Designing a minibinder against a Cytophagales flavin reductase

The surface this binder covers on a flavin reductase from Cytophagales is built from loops, strands and short stretches of helix. It mixes lysines and arginines with polar, acidic and nonpolar side chains. The starting binder is a helical protein of 77 residues that meets it mainly through its second helix and the loop that follows.

Target sequence: MPKRLLKYKNYDVHSITTITSDGQKNANIATWVMQTAMGGTHLVVALYKTDYTIELVRESGILNVNLLATDQTSLIRKLGQQSGRPIQGGPIQGGPGLEGKRKQTDKFRTLPYALDERGCPYLTEAIGYAQCQVLHTTDSGDHELFVCAVLKQVVLNPDKAVMTNDFIKEKKLVRG

Starting binder: GDDEDDELLRRFERRYEELYRRYEAARGSGNLQELIYEVKDLISDIYFSYFMNDDEDDFPEAAALLARARRLLALLQ

Co-folded model of the target and the binder:
């Protein structure tokens, strides 16, 4: 039997990075990123409504779209399977000695990154990043669509291959 | 592989059960905000682990857990 039509689409894998004025930063994994303008560069970034990153982008109005490389597959688990949201209590998120204070997993602790001129993170081992400013958003069910102007595009590692959804699936099937 | 996927699902199931127990213990208290945050995080982690690359028909047990987590979020809000 053929798969459902949309399962035939192969998506590039990105990390969305952002920072707020009070210094909260986060990185996620996102595949639904699409260029939507010819005369000037716009990207639409779909963000899942319960993702911590969406809350930060709503506040900051800025983000970087990091185009991930095939040698960054460890980021799927590191960035996609845990939240950077500060939460109160418990040793699970922040470790011993933080009872009664908000705790936060620092996703950036072992992650090679730098800051752009806005103080927004970008991932130095990615192929590159698109520096984005949010223009407006539109509701799309379980995602919100962020229409962004691309202020600049920075290529960091031009010889690396783009991480795609098909690459991730093939590697998992071979290893499983 | 499949063993890693099974272990991942069991970890999410344990997170759900712990959050549900905390909801039961805290219902009527009026201070549920941190629990709401943790349930949102669980929903997002399940989504990113199973459904960003595939759909709900491919992982029916994970889809059922996601539905339970969404229902818990609705109870908290």

All structures and outcomes here are computed predictions, not assay results. Each variant makes one mutation in the current lead, the best binder so far, and is compared with it.

1. Q: What does E56→Y do in the binder's loop after helix 2? A: The variant is more likely to bind, by the model, and becomes the current lead. The glutamate has no steady target contact, and the tyrosine only grazes target R4. Binder R70 also loses its hydrogen bond to target Y48, so the contacts do not explain the gain.

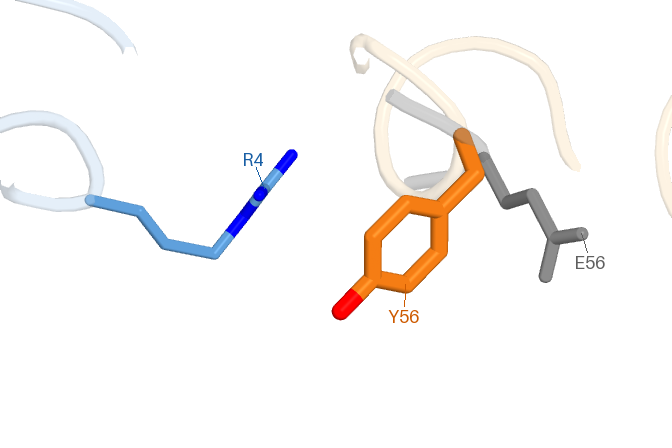
E56→Y beside target R4, with the old side chain gray, the new one orange and the target blue. These views use one predicted model apiece and draw its polar contacts as dashes; the discussion ignores those that don't recur across predictions.

2. Q: How does K40→D fare in helix 2? A: The model finds it far less likely to bind, and it is discarded. The lysine lies against target T50 and forms a salt bridge with target E55. With aspartate, the binder cannot be placed with confidence. Putting an acid near another acid plausibly turns attraction into repulsion.

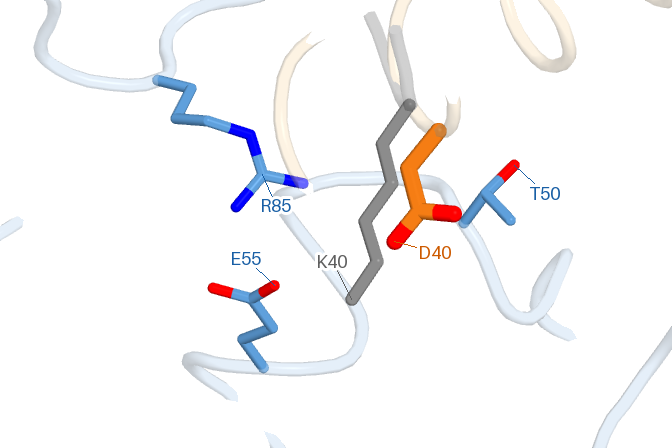
K40→D with target T50, E55 and R85.

3. Q: What follows from N31→I, in the loop before helix 2? A: Binding becomes less likely, by the model, so asparagine stays. Neither side chain holds a steady contact with the target. The cause may lie in the shape of the binder's own loop, but the contacts cannot tell us.

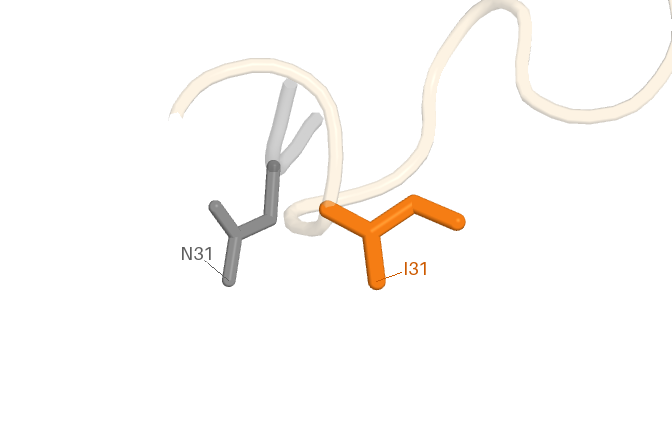
N31→I, with the old binder laid onto the new pose and no target residue close enough to draw.

4. Q: What about I43→M, in helix 2? A: This variant is predicted to be more likely to bind, and the mutation is carried forward. Isoleucine rests against target Y48 and T50, while methionine keeps only T50. Elsewhere, binder Y56 gains a hydrogen bond to target D142. The flexible, unbranched side chain may let the binder settle a little differently.

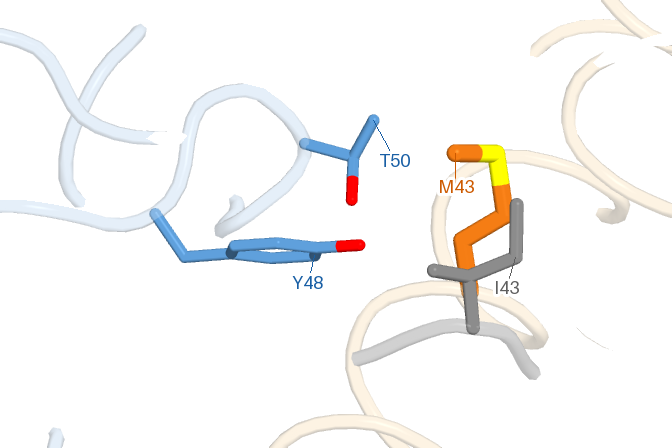
I43→M with target Y48 and T50.

5. Q: Does Y50→F, late in helix 2, make a difference? A: By the model it is about as likely to bind, and the current lead stands. Both rings lie against target R175, which suggests that the tyrosine's hydroxyl adds little. Binder E38 loses touch with target I87 at no evident cost.

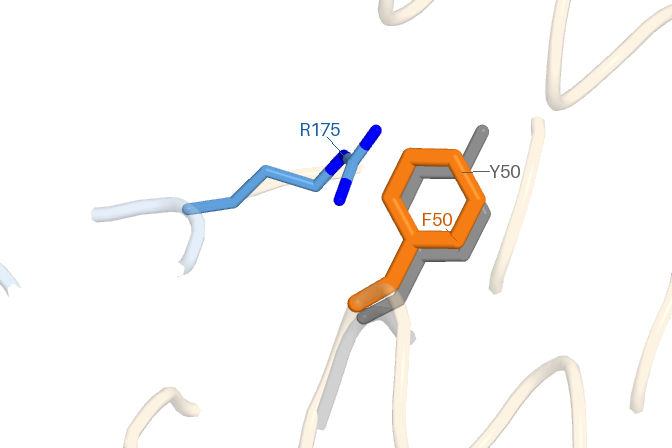
Y50→F with target R175.

6. Q: How does the model judge R70→E, in helix 3? A: It rates the variant more likely to bind, making it the current lead. The arginine has no steady contact by now, whereas glutamate forms a salt bridge with target K49, the probable source of the gain. Binder E4 and F48 also pick up target G176 and V174 respectively, though binder E38 and D41 no longer press against target I87 and S83.

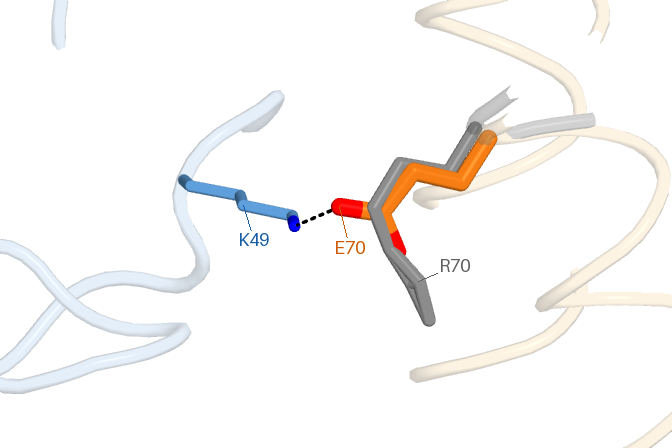
R70→E with target K49.

7. Q: What comes of D54→F, in the loop after helix 2? A: The variant is much less likely to bind, by the model, and is dropped. The aspartate forms salt bridges with target K7, K169 and R175, while phenylalanine merely leans on K169. Binder E4, L8 and F48 also lose contacts with the target's last residues. A neutral ring apparently cannot replace an acid in this positive cluster.

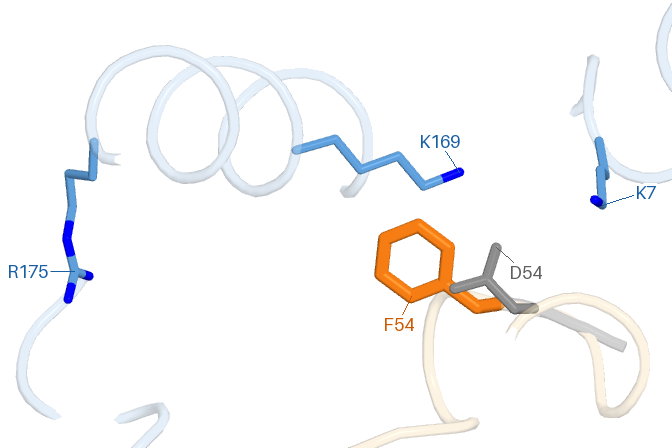
D54→F with target K7, K169 and R175.

8. Q: Where does Y56→K, in the same loop, leave the design? A: It is less likely to bind in the model, so tyrosine remains. The hydrogen bond to target D142 disappears and lysine finds no steady partner, while binder D54 loses its bridge to target R175. Since tyrosine also outranks glutamate here, this spot seems to suit an uncharged ring better than either charge.

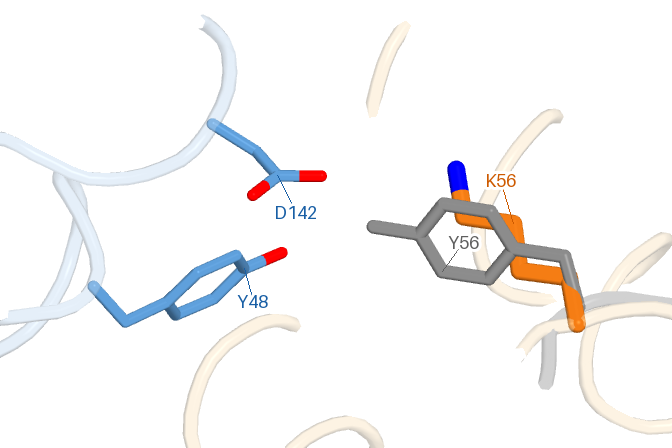
Y56→K with target Y48 and D142.

9. Q: What is the effect of Y50→H, in helix 2? A: The model makes binding less likely, and the mutation is not kept. Histidine fails to maintain the tyrosine's contact with target R175, and binder D5 and L8 lose that arginine too. Given that phenylalanine serves about as well as tyrosine, a larger, less polar ring seems to be what holds R175.

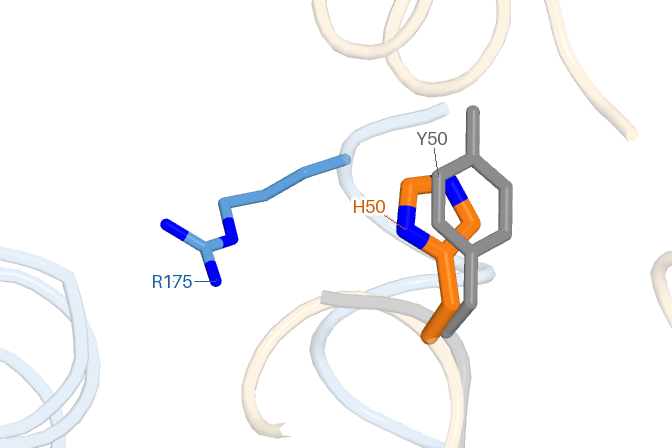
Y50→H with target R175.

10. Q: How does M43→P turn out, in helix 2? A: By the model this binder is far less likely to bind, so methionine stays. Methionine sits against target T50, but proline only brushes it and target Y48. Binder E34 loses target Q88, and binder K40 comes close to the like charge of target R85. Proline lacks a backbone NH and probably distorts the main contact helix.

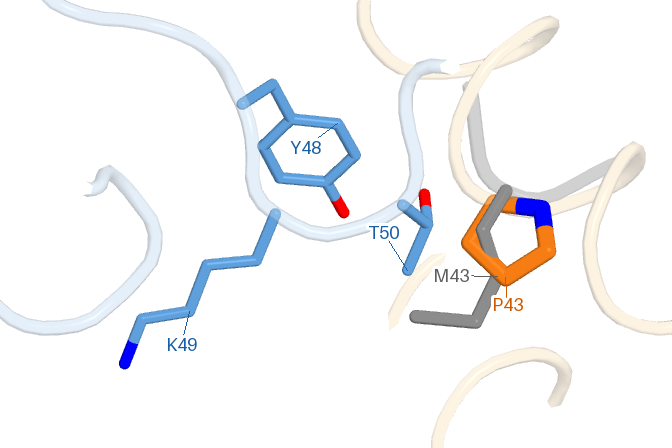
M43→P with target Y48, K49 and T50.

11. Q: What happens with D41→S, also in helix 2? A: The variant is predicted to be less likely to bind and is set aside. Aspartate makes a hydrogen bond to target S83 and a salt bridge with target R85. Serine, shorter and neutral, keeps neither, and a new backbone hydrogen bond from binder S44 to target T50 seems not to compensate.

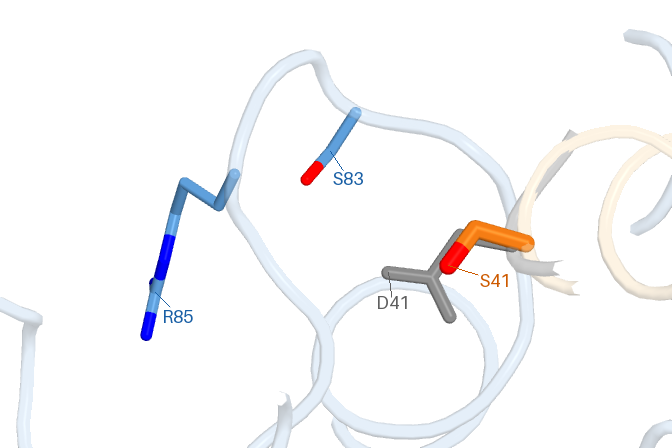
D41→S with target S83 and R85.

12. Q: What does E4→L bring to helix 1? A: It leaves the binder less likely to bind, by the model, and glutamate is retained. Glutamate rests on target G176, whereas leucine hardly reaches target R175, and binder D54 loses its bridge to that arginine. An acid may suit this positive neighbourhood even without a salt bridge of its own.

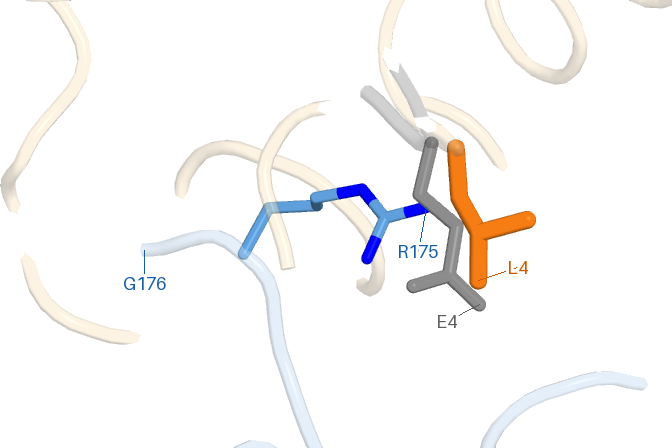
E4→L with target R175 and G176.

13. Q: How does D58→Y compare, in the loop after helix 2? A: Binding is far less likely in the model, and the current lead is unchanged. Tyrosine touches target K7 but cannot reproduce the aspartate's salt bridge with it. Binder E4, L8 and F48 again lose contacts with the target's tail. As at binder position 54, charge appears to matter more than bulk.

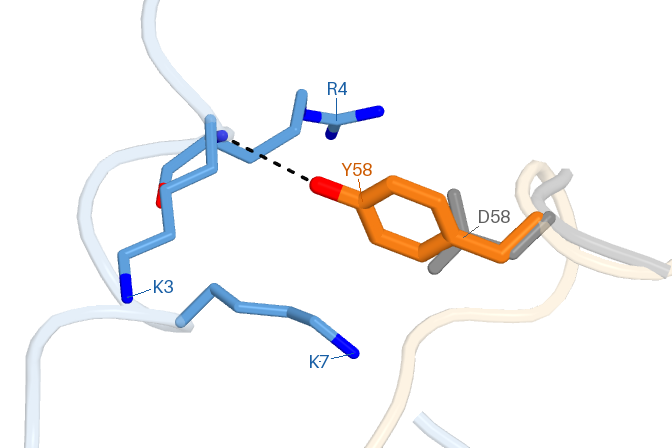
D58→Y with target K3, R4 and K7.

14. Q: What is the result of K40→N, in helix 2? A: The model rates it much less likely to bind, so lysine stays. Asparagine keeps both the backbone hydrogen bond and the packing with target T50, and loses only the salt bridge with target E55. That points to the lysine's charge and reach as the important features.

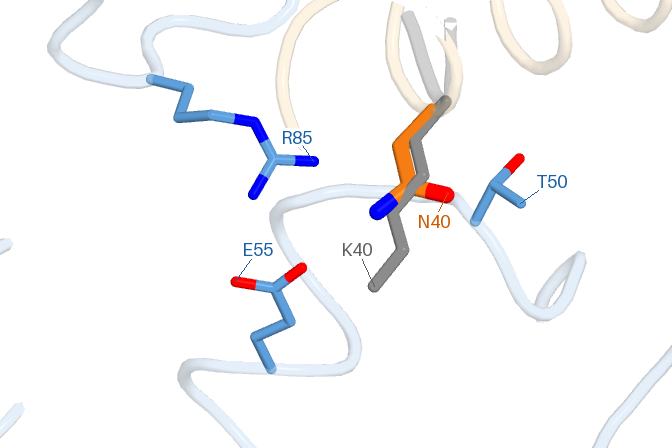
K40→N with target T50, E55 and R85.

15. Q: And K40→H, at the same position? A: It is far less likely to bind, by the model, and is not adopted. Histidine, mostly uncharged at neutral pH, preserves the contacts with target T50 but not the bridge to target E55. Binder E34 also loses target Q88, and binder E70 loses target K49. None of the three replacements offers a long, positive side chain, which plausibly explains their shared outcome.

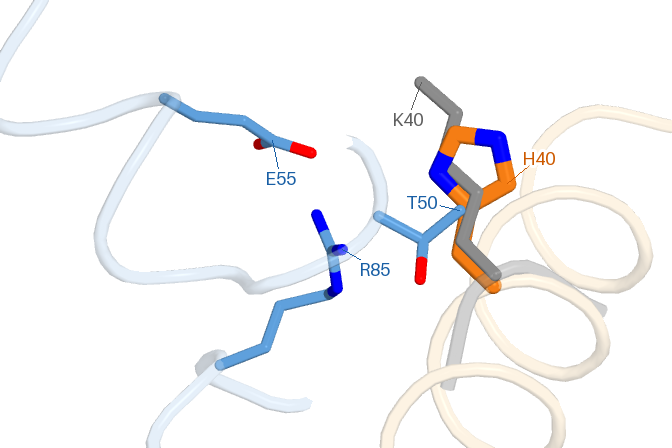
K40→H with target T50, E55 and R85.

The best design overall carries I43→M/E56→Y/R70→E. By the model it is far more likely to bind than the starting binder, and its interface is predicted with confidence.

Final binder: GDDEDDELLRRFERRYEELYRRYEAARGSGNLQELIYEVKDLMSDIYFSYFMNDDYDDFPEAAALLARAERLLALLQ

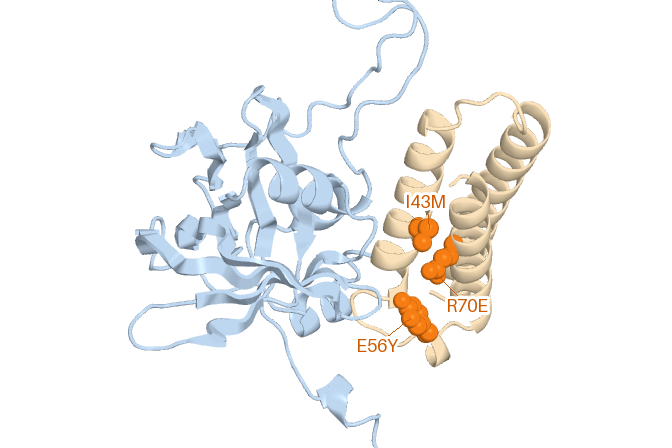
The whole final complex, with the target pale blue, the binder pale orange and the side chains that differ from the start as orange spheres.

The predictions favor a binder that matches this target's charges. They call for lysine at binder position 40, facing target E55, and for acids elsewhere: binder D54 among target K7, K169 and R175, D58 at target K7, D41 at target R85, E70 at target K49 and E4 near the target's tail. They also favor methionine at binder position 43 against target T50, tyrosine or phenylalanine at 50 against target R175, and tyrosine at 56 toward target D142. Binder E34, Y37, S44, Y47 and F48 supply much of the remaining modelled interface, though no variant tests them. The changes to avoid are trading salt bridges for neutral side chains, placing an acid beside target E55, putting proline in the contact helix and swapping binder N31 for isoleucine.